# Designing a nanobody against a bacterial cofactor biosynthesis domain

The target is a bacterial protein containing a dinitrogenase iron-molybdenum cofactor biosynthesis domain.

Target sequence: MKIFIAGKGKSLNEMVDDRFARCGYFVTYDTEKRDIVSFEENPYKEGTGGVGVKVANYIINNGFEAAIGPEPGPNSANILKEAGIKVYVFHGHIQDAVESFLKENEK

Its site spans two helical stretches, V53 to N61 and P74 to A83, and nearby loops. The binder is a nanobody, numbered sequentially along its chain.

Starting sequence: QVQLQESGGGLVQAGGSLRLSCAASGSTSSKRFDGWYRQAPGKEREFVATIFSDGDTNYADSVKGRFTISRDNAKNTVYLQMNSLKPEDTAVYYCAVYLLVRGPRLLLIEYWGQGTQVTVSS

Folding the sequences together gives this model.
Amino acid sequence: MKIFIAGKGKSLNEMVDDRFARCGYFVTYDTEKRDIVSFEENPYKEGTGGVGVKVANYIINNGFEAAIGPEPGPNSANILKEAGIKVYVFHGHIQDAVESFLKENEK
Amino acid sequence: QVQLQESGGGLVQAGGSLRLSCAASGSTSSKRFDGWYRQAPGKEREFVATIFSDGDTNYADSVKGRFTISRDNAKNTVYLQMNSLKPEDTAVYYCAVYLLVRGPRLLLIEYWGQGTQVTVSS
């Protein structure tokens, strides 16, 4: 499955961002490959409106089954809730977020 | 394919109440949820309230306990009851409908109304 991570930078050593929809990077983790498959700069992070909606739409349109990040703002949270995509709130390095997620979901 | 029309705005004294309506024309078999947003002059549009497809609701912190969103499915209409109004609530209020459409992937489609002015005088 594909997991979205709201990342601060383009390395496993970077942090999960403090902001969900205005995160620095969209990080894609593939649980079947057990690897990060992309780091993409967030094209919406400097937007003037609707950023939460746009990022949530990106997540649902790209087949992510879950997300990791800080607490999302209401626009992102509402859309992800309606779409059935659970957000795992995590503070710390991206590598640790992935490890924590896998522990919680490998049962 | 969905057209939205807000009504019920106007001028009201602080502490007063208004009820906004959003009538939707057109229909869809897609999964749907509805919301209210507002935009004050010189500010970004901000979230006010959402009613989900299962009837659950969510509110911005600034309006919790004062505003209530509801939906009448028979009339295809969404309401926003606004009580204890403050000058800070002055804005154009927009309703929105979100459709989750199934295809090769889920797709979100947004429909927006034209807005109704709410002015709260002190």
């Amino acid at each position: 499955m594909k997991i979205f991570i709201a990342g601060k930078g383009k390395s496993l050593n970077e942090m999960v961002d403090d902001r969900f929809a205005r995160c620095g990077y969209f990080v894609t983790y593939d649980t079947e490959k057990r690897d990060i498959v992309s780091f993409e700069e967030n094209p919406y992070k400097e937007g003037t409106g609707g950023v939460g909606v746009k990022v949530a739409n990106y997540i649902i349109n790209n087949g992510f089954e879950a997300a990791i990040g800080p607490e999302p703002g209401p626009n992102s949270a509402n859309i992800l809730k309606e779409a059935g995509i659970k957000v795992y709130v995590f503070h710390g390095h991206i590598q640790d977020a992935v490890e924590s997620f896998l522990k919680e979901n490998e049962k | 394919q969905v057209q939205l029309q807000e009504s019920g705005g106007g001028l009201v004294q602080a502490g007063g109440s208004l009820r906004l309506s959003c009538a939707a024309s057109g229909s869809t078999s897609s999964k749907r949820f509805d919301g209210w947003y507002r935009q004050a002059p010189g500010k970004e549009r901000e979230f006010v309230a959402t009613i989900f497809s299962d009837g659950d609701t969510n509110y911005a912190d600034s309006v919790k306990g004062r505003f209530t969103i509801s939906r009448d499915n028979a009339k295809n209409t969404v309401y926003l009851q606004m009580n204890s109004l403050k000058p800070e609530d002055t804005a154009v209020y927009y309703c929105a409908v979100y459709l989750l459409v199934r295809g090769p992937r889920l797709l979100l489609i947004e429909y927006w109304g034209q807005g109704t002015q709410v002015t709260v005088s002190s």

All structures and effects described here are computed, not measured. Each candidate adds one mutation to the baseline, the best design so far.

## CDR3 and CDR2 around the target's E82

Q: Binder L100, in CDR3, rests against target E82 and A83. Would L100S make a stronger or a weaker binder?

A: Far weaker, the prediction suggests. No reliable pose emerges, probably because small, polar serine cannot cover the same surface.

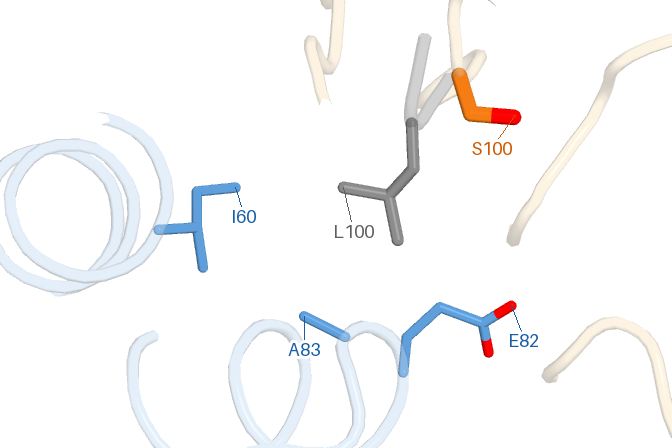
L100S on the baseline pose near target I60, E82 and A83, with the old side chain gray, the new one orange and target residues blue. The close-ups each come from a single predicted structure, whose polar contacts are dashed; the discussion ignores those that don't recur across predictions.

Q: Binder F52, in CDR2, lies against target N78, K81 and E82. If we introduce F52D, should we expect improvement?

A: No, expect a steep decline. The docking becomes uncertain. Aspartate removes a broad ring and may be repelled by target E82.

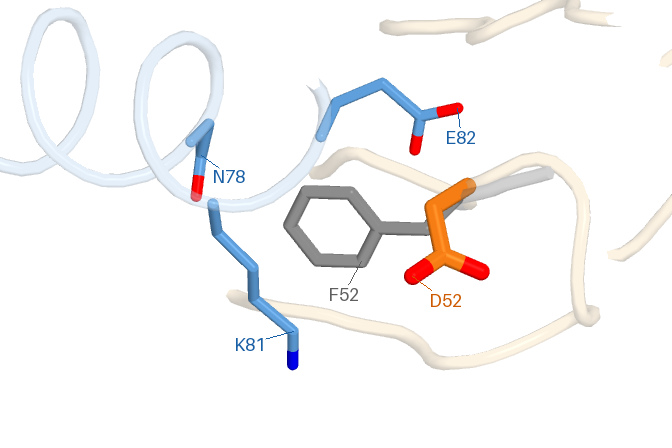
F52D on the baseline pose, with target N78, K81 and E82.

Q: Binder I109, in CDR3, has no consistent target contact. After I109Y, how well does the nanobody bind?

A: Much less well, by prediction, and without a dependable pose. The contacts do not explain why.

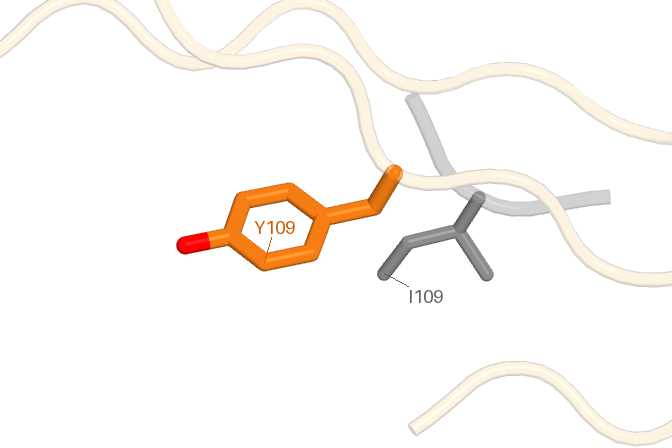
I109Y, with no target residue close enough to draw.

Q: Back at binder L100, which touches target E82 and A83, is L100R an upgrade or a downgrade?

A: A large predicted downgrade, with no settled pose. Arginine could in principle pair with target E82, but its result and serine's suggest this spot prefers nonpolar packing.

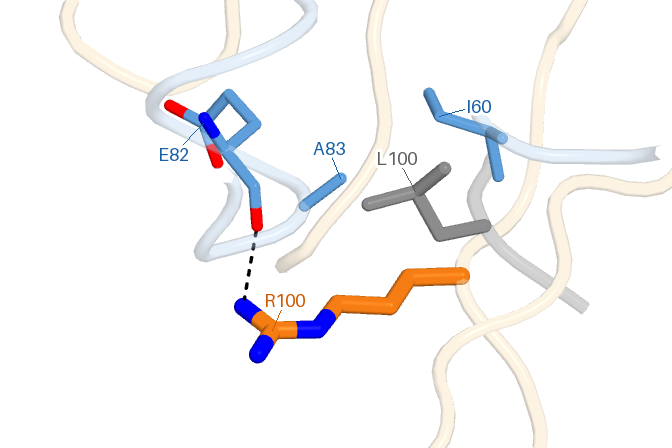
L100R, with target I60, E82 and A83.

## CDR2 and the margins of the interface

Q: Binder N58, in CDR2, hydrogen-bonds to target N78. Does N58D improve recognition?

A: No, predicted recognition is about the same, so the baseline stays. The pose shifts: aspartate meets target P74 and hydrogen-bonds to N75. Binder T50 switches from target N78 to N75, and the framework trades contact with target P74 for bonds to T48. Gains and losses seem to balance.

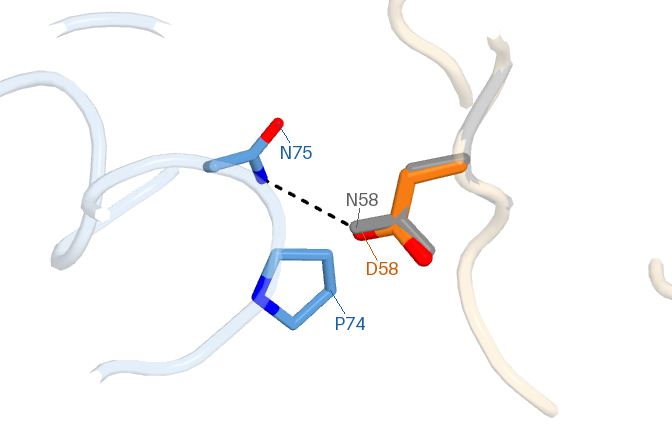
N58D with target P74 and N75, the old binder overlaid on the new pose.

Q: Binder D56, in CDR2, forms a salt bridge with target K81. Is D56E predicted to be the better binder?

A: No, it is predicted to be far worse, with no convincing pose. Keeping the charge is not enough; the longer acidic side chain may fit poorly.

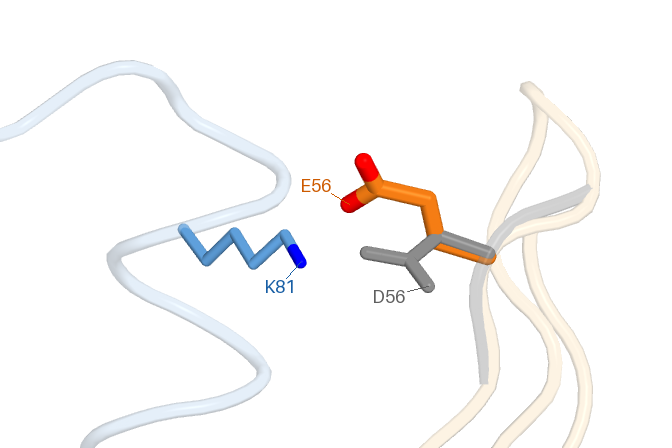
D56E on the baseline pose, with target K81.

Q: Binder Y98, in CDR3, only grazes target V53. Would Y98I be stronger or weaker?

A: Much weaker in the model, which cannot place it reliably. So light a contact hardly explains this; tyrosine may also support the loop's shape.

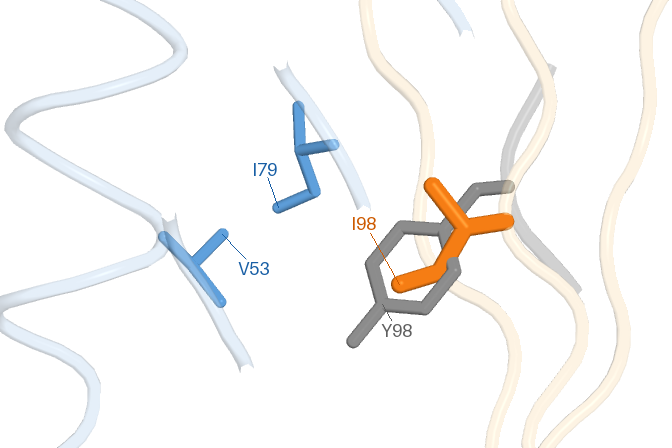
Y98I, with target V53 and I79.

Q: If N58G replaces the binder asparagine that bonds to target N78, should we expect improvement?

A: No, expect a sharp decline and an uncertain pose. Since aspartate is tolerated, the position may need a hydrogen-bonding side chain, or less backbone freedom than glycine allows.

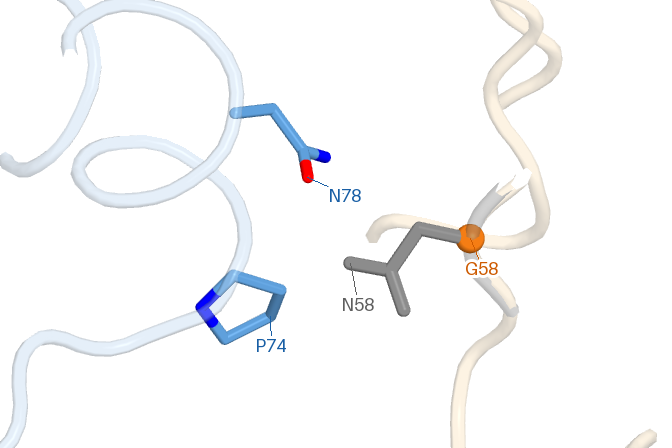
N58G on the baseline pose, with target P74 and N78.

Q: Binder R32, in CDR1, just brushes target E82. How well does R32N bind?

A: Probably far less well, as no clear pose is predicted. Lost attraction to the glutamate could contribute, though the faint contact leaves the cause unclear.

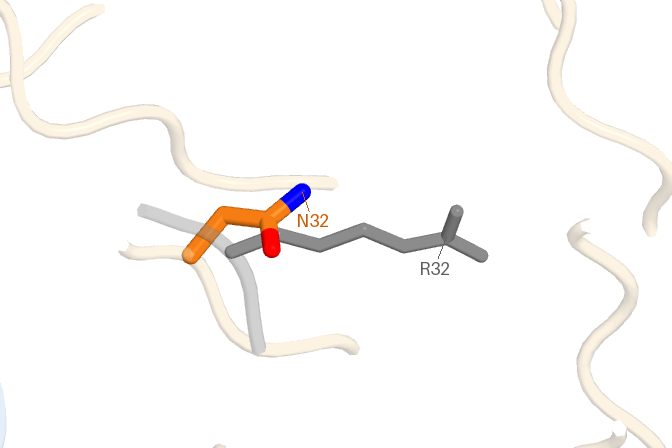
R32N, with no target residue near enough to show.

Q: Is F52H, changing the binder ring that covers target N78, K81 and E82, an upgrade or a downgrade?

A: A major computed downgrade, lacking a trustworthy pose. Histidine is aromatic but smaller and more polar, so phenylalanine's nonpolar face probably matters.

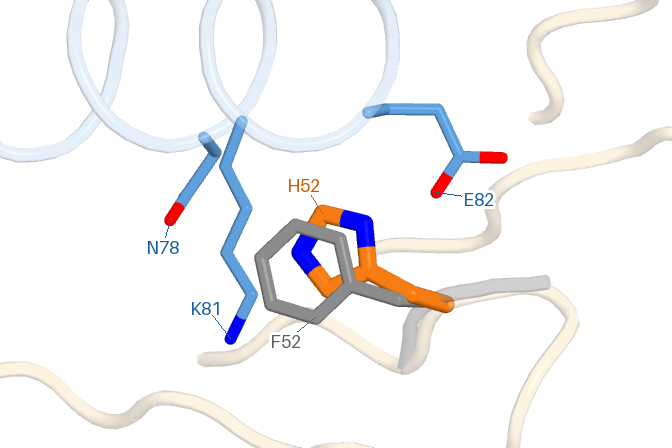
F52H on the baseline pose, with target N78, K81 and E82.

## CDR3 and CDR1 along the target's helices

Q: Does Y98Q, at the binder tyrosine skimming target V53, improve recognition?

A: No, predicted recognition worsens, though less than with isoleucine. Glutamine makes no lasting contact, and binder R105 loses its hold on target N61, which suggests an effect on the wider loop.

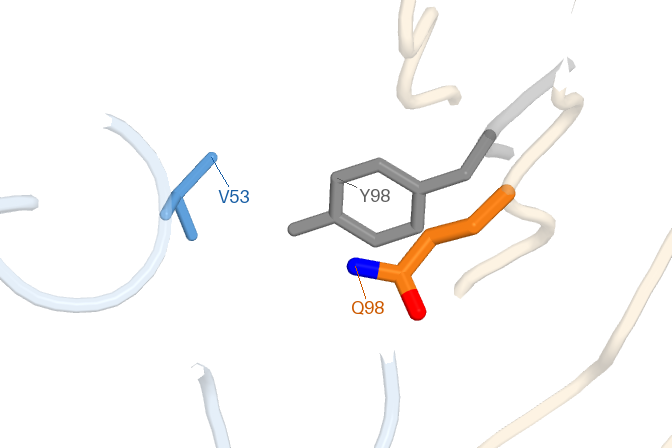
Y98Q, with target V53.

Q: Binder L107, in CDR3, lightly touches target N61. Is L107Y predicted to be the better binder?

A: Yes, it is predicted to be better and becomes the baseline. Tyrosine only brushes target I60 and N61, but binder L106 gains a backbone hydrogen bond to N61. The benefit may come from seating the loop better.

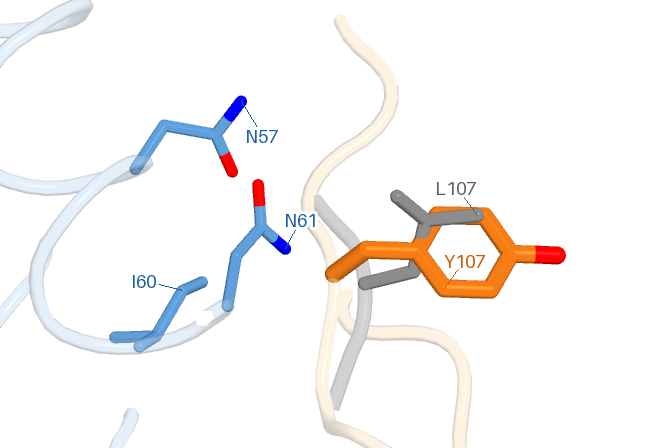
L107Y, with target N57, I60 and N61.

Q: Binder F33, in CDR1, now lies against target N78, I79 and E82. Would F33N be stronger or weaker?

A: Far weaker, according to the model, with no dependable docking. Asparagine is probably too small and polar to cover target I79.

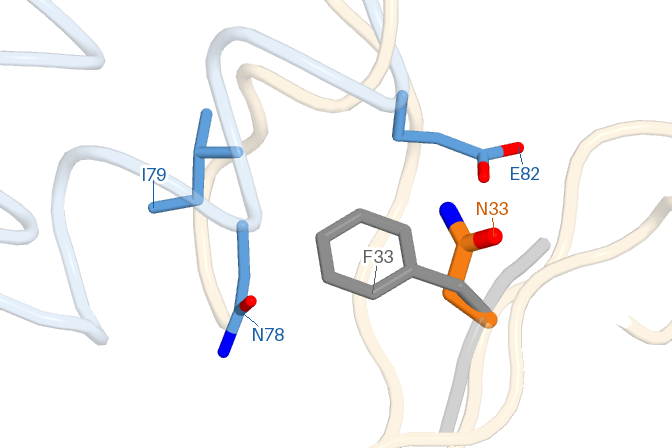
F33N on the baseline pose, with target N78, I79 and E82.

Q: Binder L106, in CDR3, leans on target I60 and bonds through its backbone to N61. Should we expect L106E to improve the binder?

A: No, expect a decline. Glutamate only skims target I60 and A83, nonpolar neighbours that likely suit a charge poorly. The pose shifts, gaining contacts with target T48, G49 and N75 while binder F47 leaves target P74 and binder T50 leaves target N78.

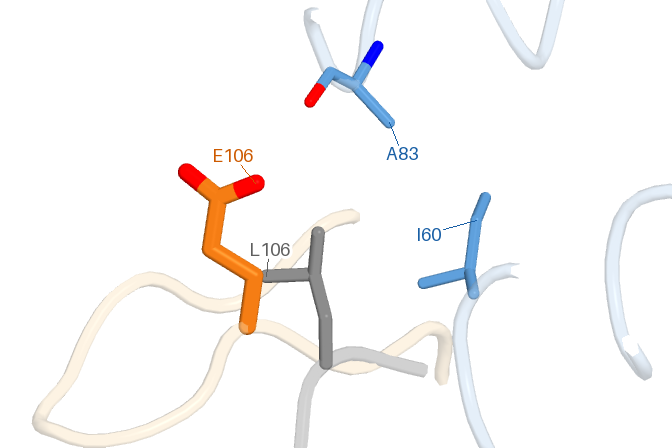
L106E, with target I60 and A83.

Q: After L106T, at the same binder contact with target I60 and N61, how well does the nanobody bind?

A: Much less well, by prediction. Threonine scarcely reaches either residue, and binder K31 lets go of target E82. Both substitutions suggest that leucine's nonpolar reach matters.

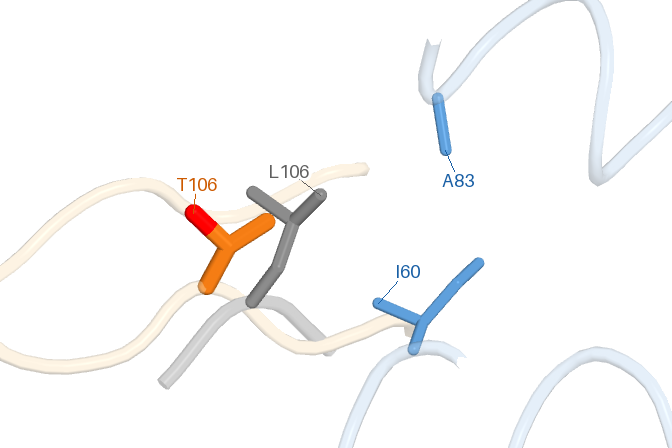
L106T, with target I60 and A83.

## CDR2 beside the target's N78, and the base of CDR3

Q: Binder F52 still covers target N78, K81 and E82. Is F52Y an upgrade or a downgrade?

A: A predicted downgrade, milder than with aspartate or histidine. In a shifted pose, tyrosine touches target N75 and N78 and hydrogen-bonds to N75 and the P74 and N75 backbone. The framework reaches target T48, but binder K31 and T50 lose their bonds to target E82 and N78. Accommodating the hydroxyl may cost more than it returns.

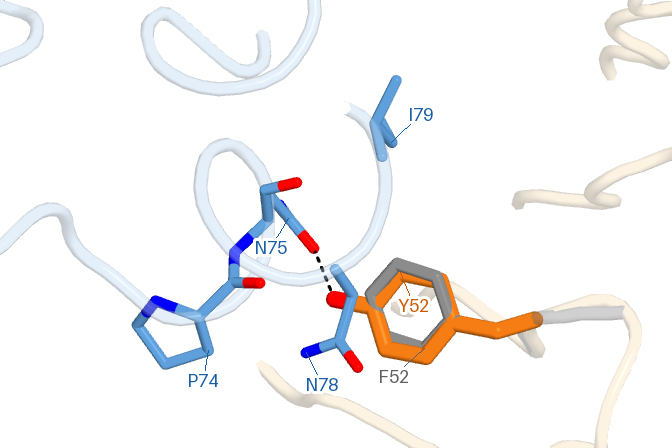
F52Y with target P74, N75, N78 and I79, the old binder overlaid on the new pose.

Q: Does D56I, replacing the binder's salt bridge partner for target K81, improve recognition?

A: Yes, predicted recognition improves, and this candidate becomes the baseline. Isoleucine merely grazes target N78, but the pose shifts. Binder Y37 meets target G49, and the backbone of binder R45 bonds to target T48 and G49, while some contacts with target E82 and P74 disappear. Dropping the salt bridge may free the framework to settle against this loop. Weaker candidates also reach target T48, so that contact alone is insufficient.

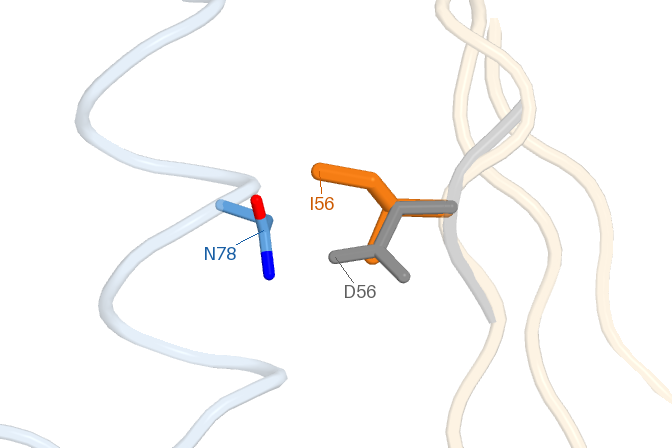
D56I with target N78, the old binder overlaid on the new pose.

Q: Binder Y98 now sits against target V53. Is Y98F predicted to be the better binder?

A: No, it is predicted to be much worse. The ring still meets target V53, and binder E110 gains a bond to target N57. However, binder K31 and F52 leave target E82, and binder T50 loses its bond to target N75. The hydroxyl seems to matter, for reasons the contacts do not reveal.

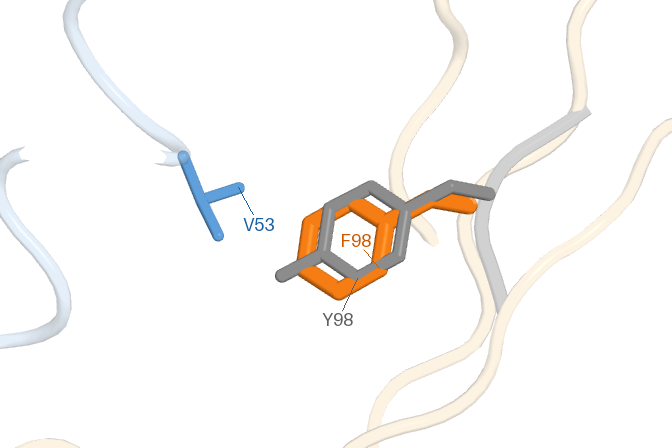
Y98F, with target V53.

Q: Binder E110, in CDR3, has only slight contact with target N57. Would E110H be stronger or weaker?

A: Weaker, the model suggests. Histidine finds no stable partner, and binder K31, F52 and S53 each lose a contact with target E82. The effect is probably indirect.

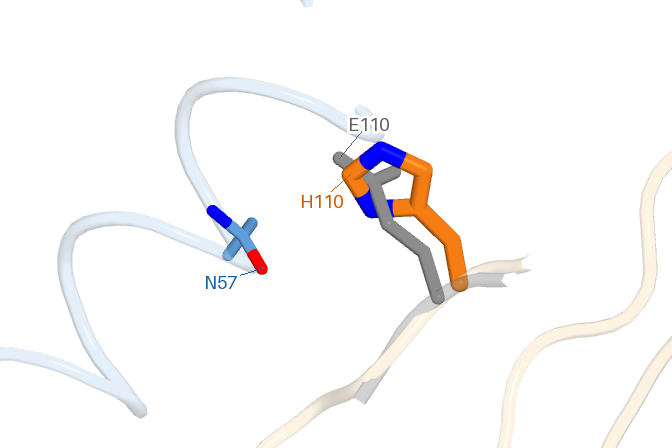
E110H, with target N57.

## What this target wants from a binder

The best design carries L107Y and D56I. It is predicted to bind far better than the starting nanobody, with a confidently modelled interface.

Final sequence: QVQLQESGGGLVQAGGSLRLSCAASGSTSSKRFDGWYRQAPGKEREFVATIFSDGITNYADSVKGRFTISRDNAKNTVYLQMNSLKPEDTAVYYCAVYLLVRGPRLYLIEYWGQGTQVTVSS

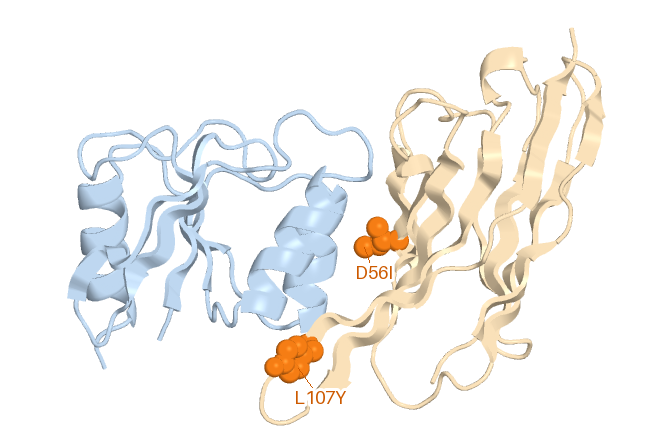
The final complex, with the target pale blue, the binder pale orange and the mutated side chains as orange spheres.

The predictions favor nonpolar cover for the target's helices. Binder F33 lies on target I79, binder F52 spans target N75, N78, I79 and E82, and binder L100 and L106 cover target I60 and A83. Every more polar replacement tried at these positions fares worse.

Hydrogen bonds complete the modelled interface: binder T50 and N58 to target N75, binder S53 to target E82, CDR3 to target N61, and the framework backbone to target T48 and G49. Binder position 58 accepts asparagine or aspartate in the starting design, but not glycine.

At the edges, the predictions favor tyrosine at binder positions 98 and 107, and isoleucine over either acid at 56, so the salt bridge to target K81 appears dispensable. They also caution against treating light contacts as free to change: the mutations tried at binder R32, Y98, I109 and E110 all lower predicted binding.